A glutamate wedged between two prolines marks an acidic loop of the target, an AlpA family transcriptional regulator from Micromonosporaceae. The loop runs into a short strand, with a helix nearby.

Target sequence: MGLASAGMNNVVLVGAAEIRSWLRVSRQRAYQLISRDDFPEPYQVLRMGKVWDLAEVERWMRVHRPNDAGRVKP

Starting nanobody (VHH) sequence: DVQLQESGGGLVQAGGSLRLSCAASGSTSDVYSMGWWRQAPGKEREFVARIPDPDRTLLADSVKGRFTISIDSAENTLALQMNRLKPEDTAVYYCFAAGIRTYWGQGTQVTVSS

In silico complex, binder last:
């Protein structure tokens, strides 16, 4: 849950595959980026992996990967 | 569910110190990491510090050597000791607790005057 989105019913969740597709990088490189200390905290951890709030990932991409941020979509 | 309550924010002169606290209550047995993010006016949120497991701490480069993060097990609270504060440390500081789900506090304002 992002700081502005607390308690909202409209959270859109995304996983590593979605993030990788927007970054257009290898699976290994995507894992490195997602593992950075400054990458958003996960919304939830499932057995299948971590999921993030789309809004938080988009915010991160605007700052760190601005050329890729326009590809972020539900 | 986990409830987080931050405290300890306020106004301080540059060079001064503040100690933030974050009290965790509720279903805390699955929490594996706690920490702090901050957001300055007009800026995106910024990682500050985290305890990813009981034996390690991680701090953002911008605060290393000035900030210390710890857990007080007797009080069940997370603390952020902030020393040698600078005007650029002015922000709302948010506590988080990461477990099956990530929970956030409401934030506490820190203002550092020059």
């Amino acid at each position: 849950m992002g700081l502005a989105s607390a308690g909202m019913n409209n959270v859109v969740l995304v996983g590593a595959a979605e993030i990788r597709s927007w970054l257009r990088v290898s699976r290994q490189r995507a894992y490195q980026l997602i593992s950075r200390d400054d990458f958003p905290e996960p919304y939830q951890v499932l057995r299948m992996g971590k999921v993030w709030d789309l809004a938080e990932v988009e915010r991160w991409m605007r700052v760190h990967r601005p050329n890729d941020a326009g590809r972020v979509k539900p | 569910d986990v409830q987080l309550q931050e405290s300890g924010g306020g106004l301080v002169q540059a060079g001064g110190s503040l100690r933030l606290s974050c009290a965790a209550s509720g279903s805390t047995s699955d929490v594996y990491s706690m920490g702090w993010w901050r957001q300055a006016p007009g800026k995106e949120r910024e990682f500050v510090a985290r305890i990813p497991d009981p034996d390690r701490t991680l701090l953002a480069d911008s605060v290393k050597g000035r900030f210390t993060i710890s857990i007080d097990s007797a009080e069940n609270t997370l603390a952020l000791q902030m020393n040698r504060l600078k005007p650029e440390d002015t922000a709302v500081y948010y506590c988080f607790a990461a477990g099956i789900r990530t929970y956030w506090g409401q934030g506490t304002q820190v203002t550092v005057s020059s």

All structures and effects on binding here were computational predictions, not measurements. Numbering is sequential along each chain, and mutations always refer to the binder. Each variant was made from the template, the best design up to that point. The first template was the starting nanobody, which had no reliable docking position.

With Y32→D, A98→R and T102→L, predicted association with the target improved greatly. A defined complex appeared, with CDR3's R98 against target P42 and V45. L102 lay on target E41 and Y43 and bonded backbone to backbone with Y43, as neighbouring strands do. D32, in CDR1, made no lasting contact. The contributions could not be separated, and all three mutations entered the template.

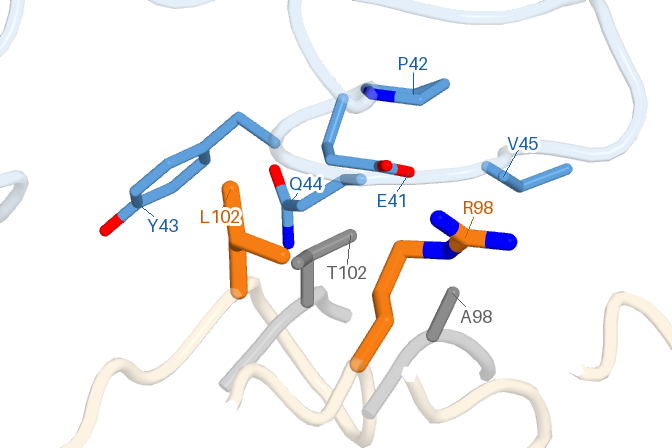
T102→L and A98→R beside target E41 to V45, with old side chains gray, new ones orange and target residues blue. In every panel, a dashed line is a polar contact in that particular model; the text counts only contacts that most of the models share.

Introduced together, R50→Y, R101→Y and L102→A were a major setback for predicted binding. In the template, CDR2's R50 formed salt bridges with target D37 and E41 and hydrogen-bonded to the D37 backbone, while R101 bonded to target Y43 and rested on Y43 and Q44. No reliable complex remained, plausibly because tyrosine lacks the charge to pair with the acids.

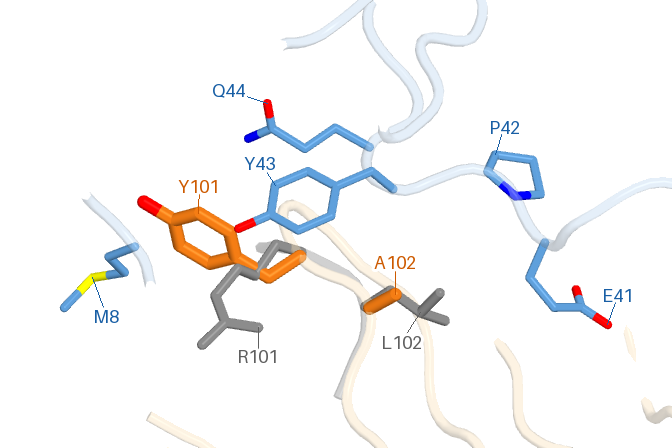
R101→Y and L102→A on the template's pose, near target E41 to Q44.

L58→I was predicted to enhance affinity. This CDR2 leucine had only grazed target D37, whereas isoleucine settled against it. Branching closer to the backbone probably gave a snugger fit, and I58 was carried forward.

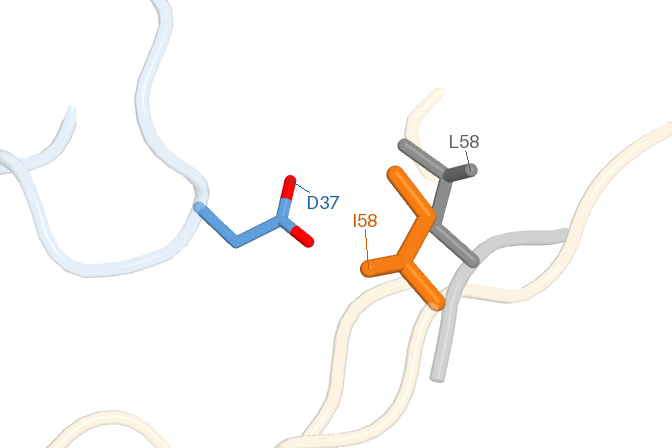
L58→I beside target D37.

The variant with R50→Y, F96→H and R101→I was judged far worse in modelled binding. It had no dependable placement. Besides removing both arginines' polar contacts, it replaced the CDR3 phenyl ring lying on target E41 with a smaller, more polar ring.

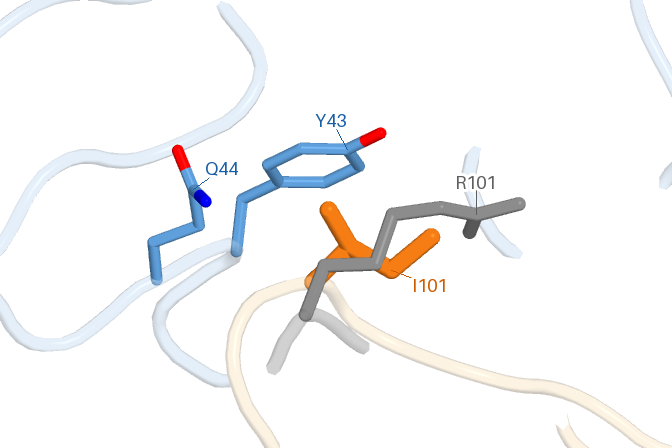
R101→I on the template's pose, near target Y43 and Q44.

For D55→G, I100→P and L102→A, the computed verdict was severe impairment. D55 had no regular partner, but I100's backbone had bonded to target Q44. Proline's constraint and leucine's truncation may together have loosened CDR3 from the strand, as the complex became uncertain.

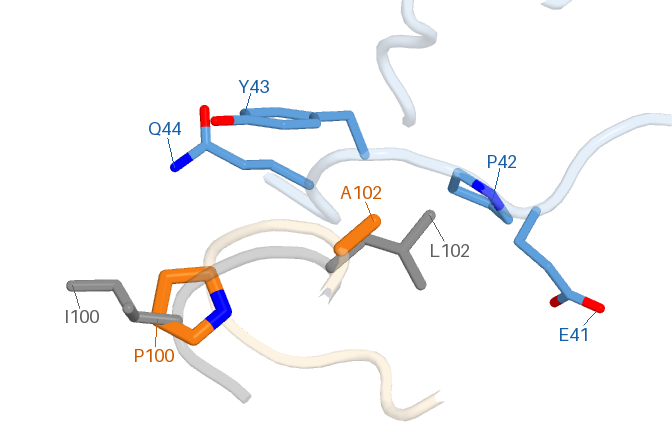
L102→A and I100→P on the template's pose, near target E41 to Q44.

The binder bearing R50→W, F96→S and L102→A was expected to stick far worse than the template. All three original residues had touched target E41. Losing a countercharge and two hydrophobic neighbours at once could explain why docking became unreliable.

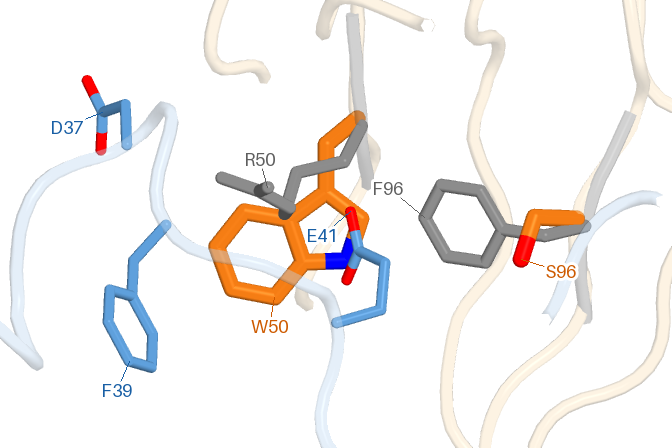
R50→W and F96→S on the template's pose, near target D37, F39 and E41.

With S33→A, R98→A and I100→L, predicted association deteriorated sharply. No convincing complex formed. S33 had no stable contact and I100 had bonded through its backbone, so suspicion fell on alanine being too short to reach target P42 and V45 as R98 had.

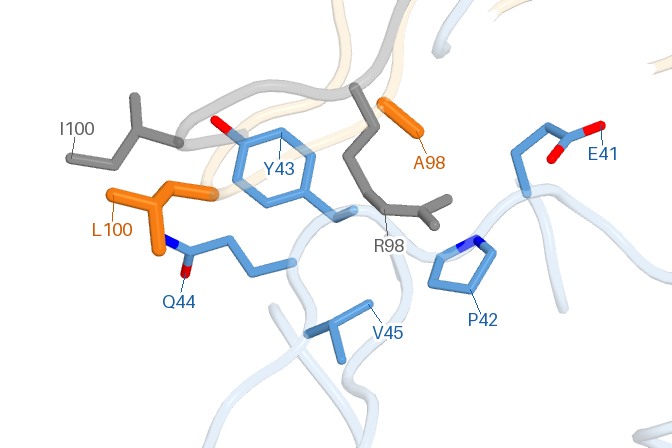
R98→A and I100→L on the template's pose, near target E41 to V45.

Introduced alone, I100→P was a setback for predicted binding. The backbone hydrogen bond to target Q44 gave way to a faint touch. Proline has no amide hydrogen and restricts the backbone, either of which could account for this.

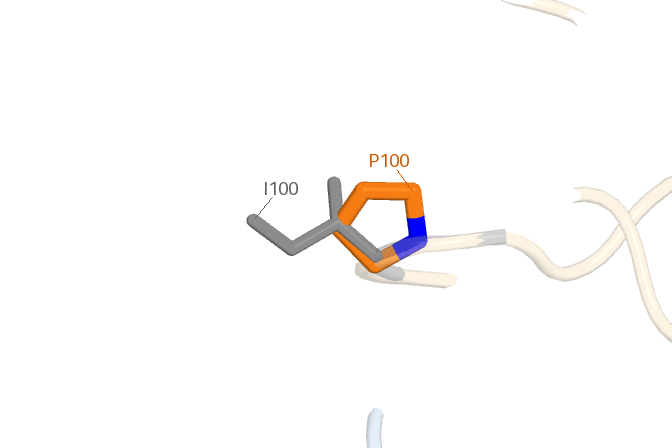
Close-up of I100→P.

The combination of R50→N, F96→R and R98→M strongly reduced predicted affinity. The binder lost its defined position. A new arginine where F96 had met target E41 apparently could not replace the two removed, suggesting that the placement of charge mattered.

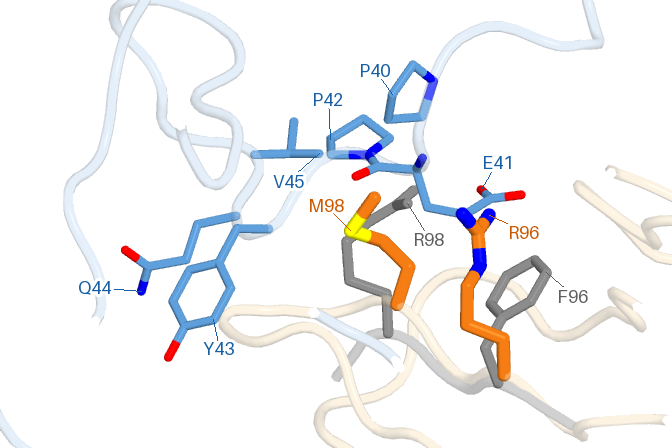
R98→M and F96→R on the template's pose, near target P40 to V45.

Modelled binding of the R50→N, F96→L and R101→T variant was judged much poorer. No trustworthy arrangement emerged. Asparagine and threonine can hydrogen-bond, but both are neutral and were probably too short to reach the arginines' partners, target D37, E41 and Y43.

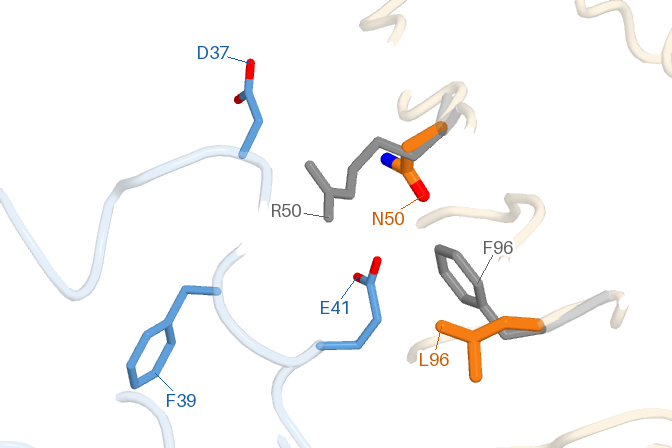
R50→N and F96→L on the template's pose, near target D37, F39 and E41.

When P52→L was introduced, the computed verdict was a large impairment. The complex could no longer be placed reliably, although this CDR2 proline had made no persistent target contact. The contacts did not explain the result.

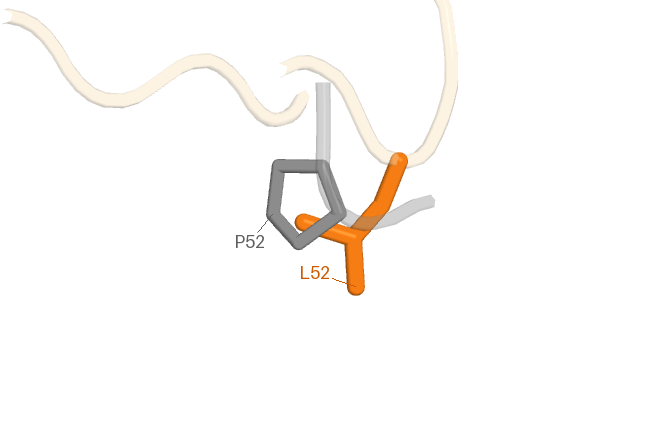
P52→L on the template's pose.

The binder bearing Y103→D was expected to stick about as well as the template. Neither side chain at this CDR3 position engaged the target consistently. Nearby R101 lost its packing on target Q44 at little apparent cost, and the template kept Y103.

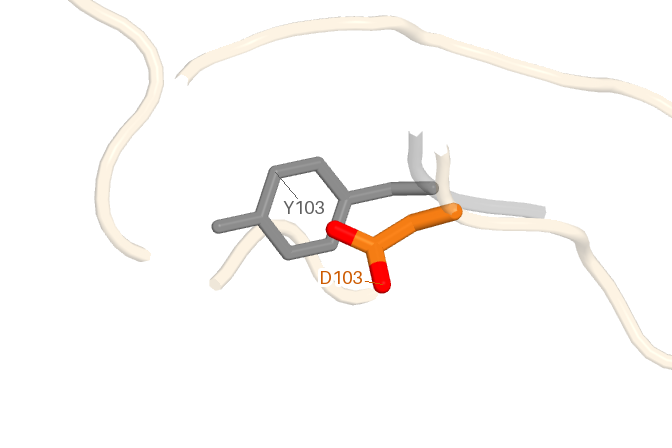
Close-up of Y103→D.

With I58→L, R98→K and L102→K, predicted association fell steeply. Docking became uncertain. The variant gave up the closer fit to target D37 and put a charge where leucine had covered target E41 and Y43. Lysine at 98 kept arginine's charge but lacked its broad, flat tip.

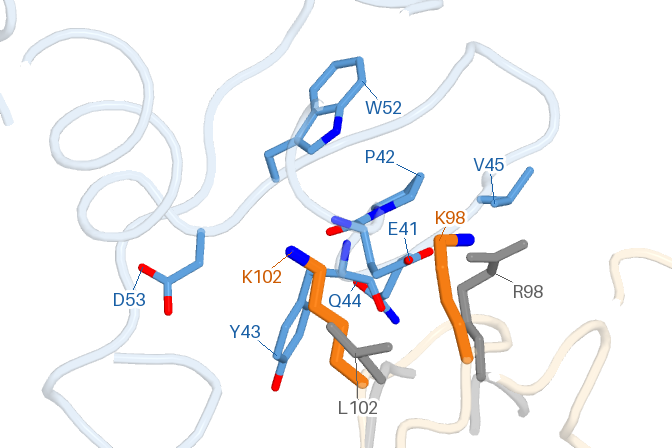
L102→K and R98→K on the template's pose, near target E41 to V45, W52 and D53.

Together, R50→M, F96→W and L102→R dealt predicted binding a heavy setback. No stable placement was found. Methionine could not sustain the salt bridges to target D37 and E41, and the two larger side chains may have crowded E41.

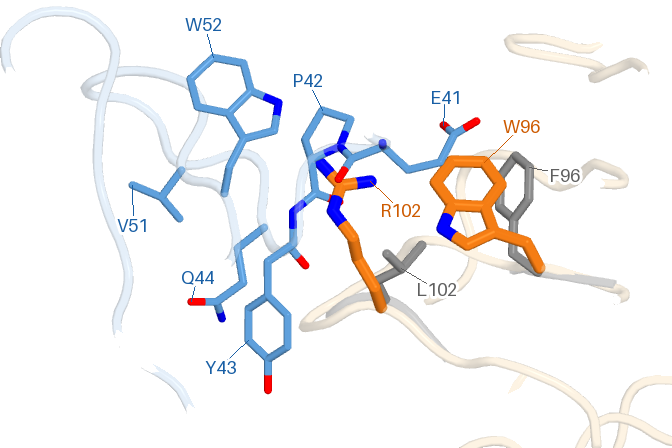
L102→R and F96→W on the template's pose, near target E41 to Q44, V51 and W52.

The R50→L, F96→G and R98→Y variant was predicted to reduce affinity greatly. It removed two positive charges facing the acidic loop, along with the ring on target E41, which probably explained the lack of a credible complex.

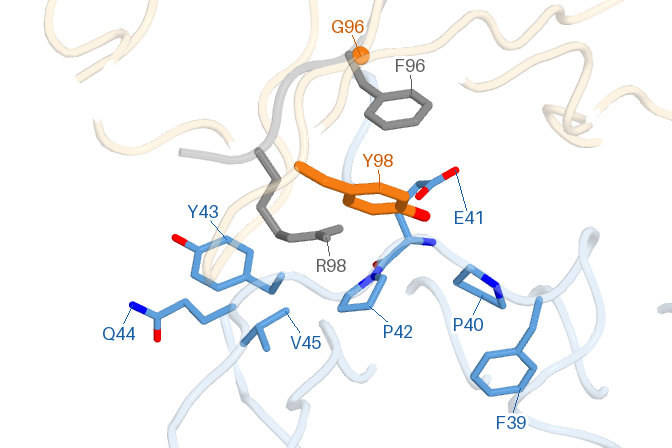
R98→Y and F96→G on the template's pose, near target F39 to V45.

The variant with V31→F, S33→A and P52→L was judged better in modelled binding. None of these CDR1 and CDR2 positions held a target contact before or after. Elsewhere, R98 gained a hydrogen bond to the target's P42 backbone and packing on its Q44, while binder R45 lost a backbone hydrogen bond to target R59. Since P52→L alone had been harmful, its effect seemed to depend on the CDR1 changes, perhaps through loop packing. All three were carried forward.

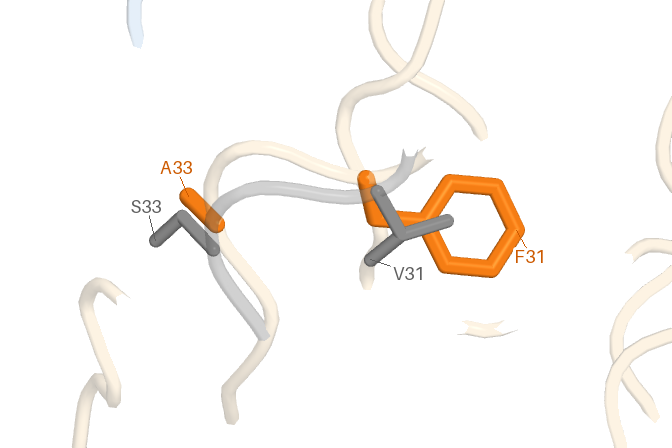
Close-up of V31→F and S33→A.

For D55→G alone, the computed verdict was essentially no change. Neither residue at this CDR2 position had a lasting target partner, and D55 stayed in the template.

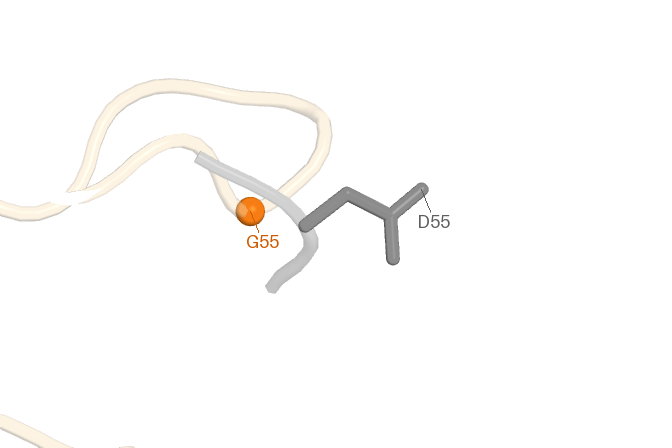
Close-up of D55→G.

The binder bearing I100→V, R101→L and L102→A was expected to stick far worse than the template. It still docked, with V100 bonded backbone to backbone with target V45 in place of the bond to Q44. L101 touched target Q44 but lost Y43, and A102 kept Y43 but lost E41. R98 lost its hold on the target's P42 backbone, Q44 and V45, and came near the like-charged target K50. Backbone pairing and a new salt bridge from binder E44 to target R62 apparently could not compensate.

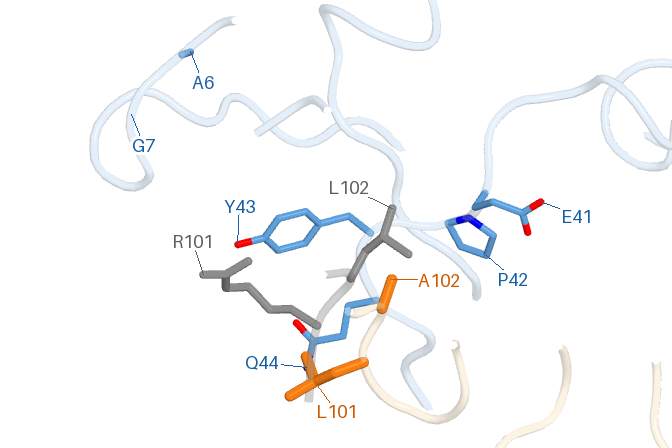
L102→A and R101→L near target E41 to Q44.

The best design overall carried V31→F, Y32→D, S33→A, P52→L, L58→I, A98→R and T102→L. It had a confidently modelled interface and far better predicted binding than the start.

Final sequence: DVQLQESGGGLVQAGGSLRLSCAASGSTSDFDAMGWWRQAPGKEREFVARILDPDRTILADSVKGRFTISIDSAENTLALQMNRLKPEDTAVYYCFARGIRLYWGQGTQVTVSS

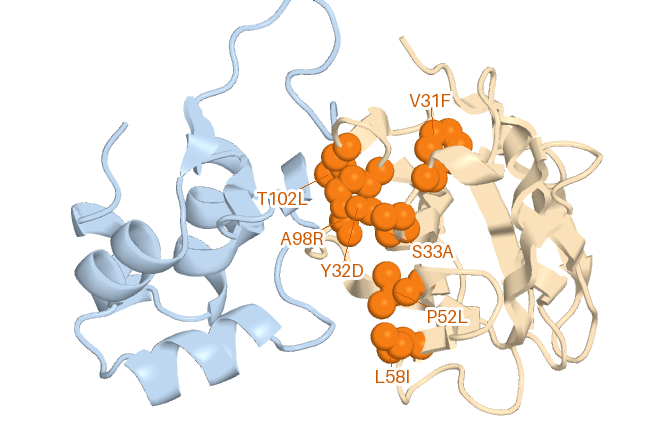
The final complex, with the target pale blue, the binder pale orange and mutated side chains as orange spheres.

The predictions favored a binder that surrounded target E41 with both charge and bulky side chains. Binder R50 and R98 supplied salt bridges, R50 also reaching target D37, while W37, F96, L102 and W104 enclosed the glutamate. Along the target's P42 to V45 stretch, they favored long arginines at binder positions 98 and 101, leucine at 102, and backbone hydrogen bonds from 100 and 102. Isoleucine at 58 suited target D37 better than leucine. The framework completed the interface, with binder F47 on target D37, R45 paired with target E56, and Y94 on target M1 and L3.

The predictions disfavored proline at 100, and P52→L without its CDR1 companions. Every variant that replaced R50, F96, R98, R101 or L102 also fared far worse, although none changed these singly, so their individual importance remained an inference. Positions 55 and 103, which had no lasting target contact, tolerated the mutations tried alone.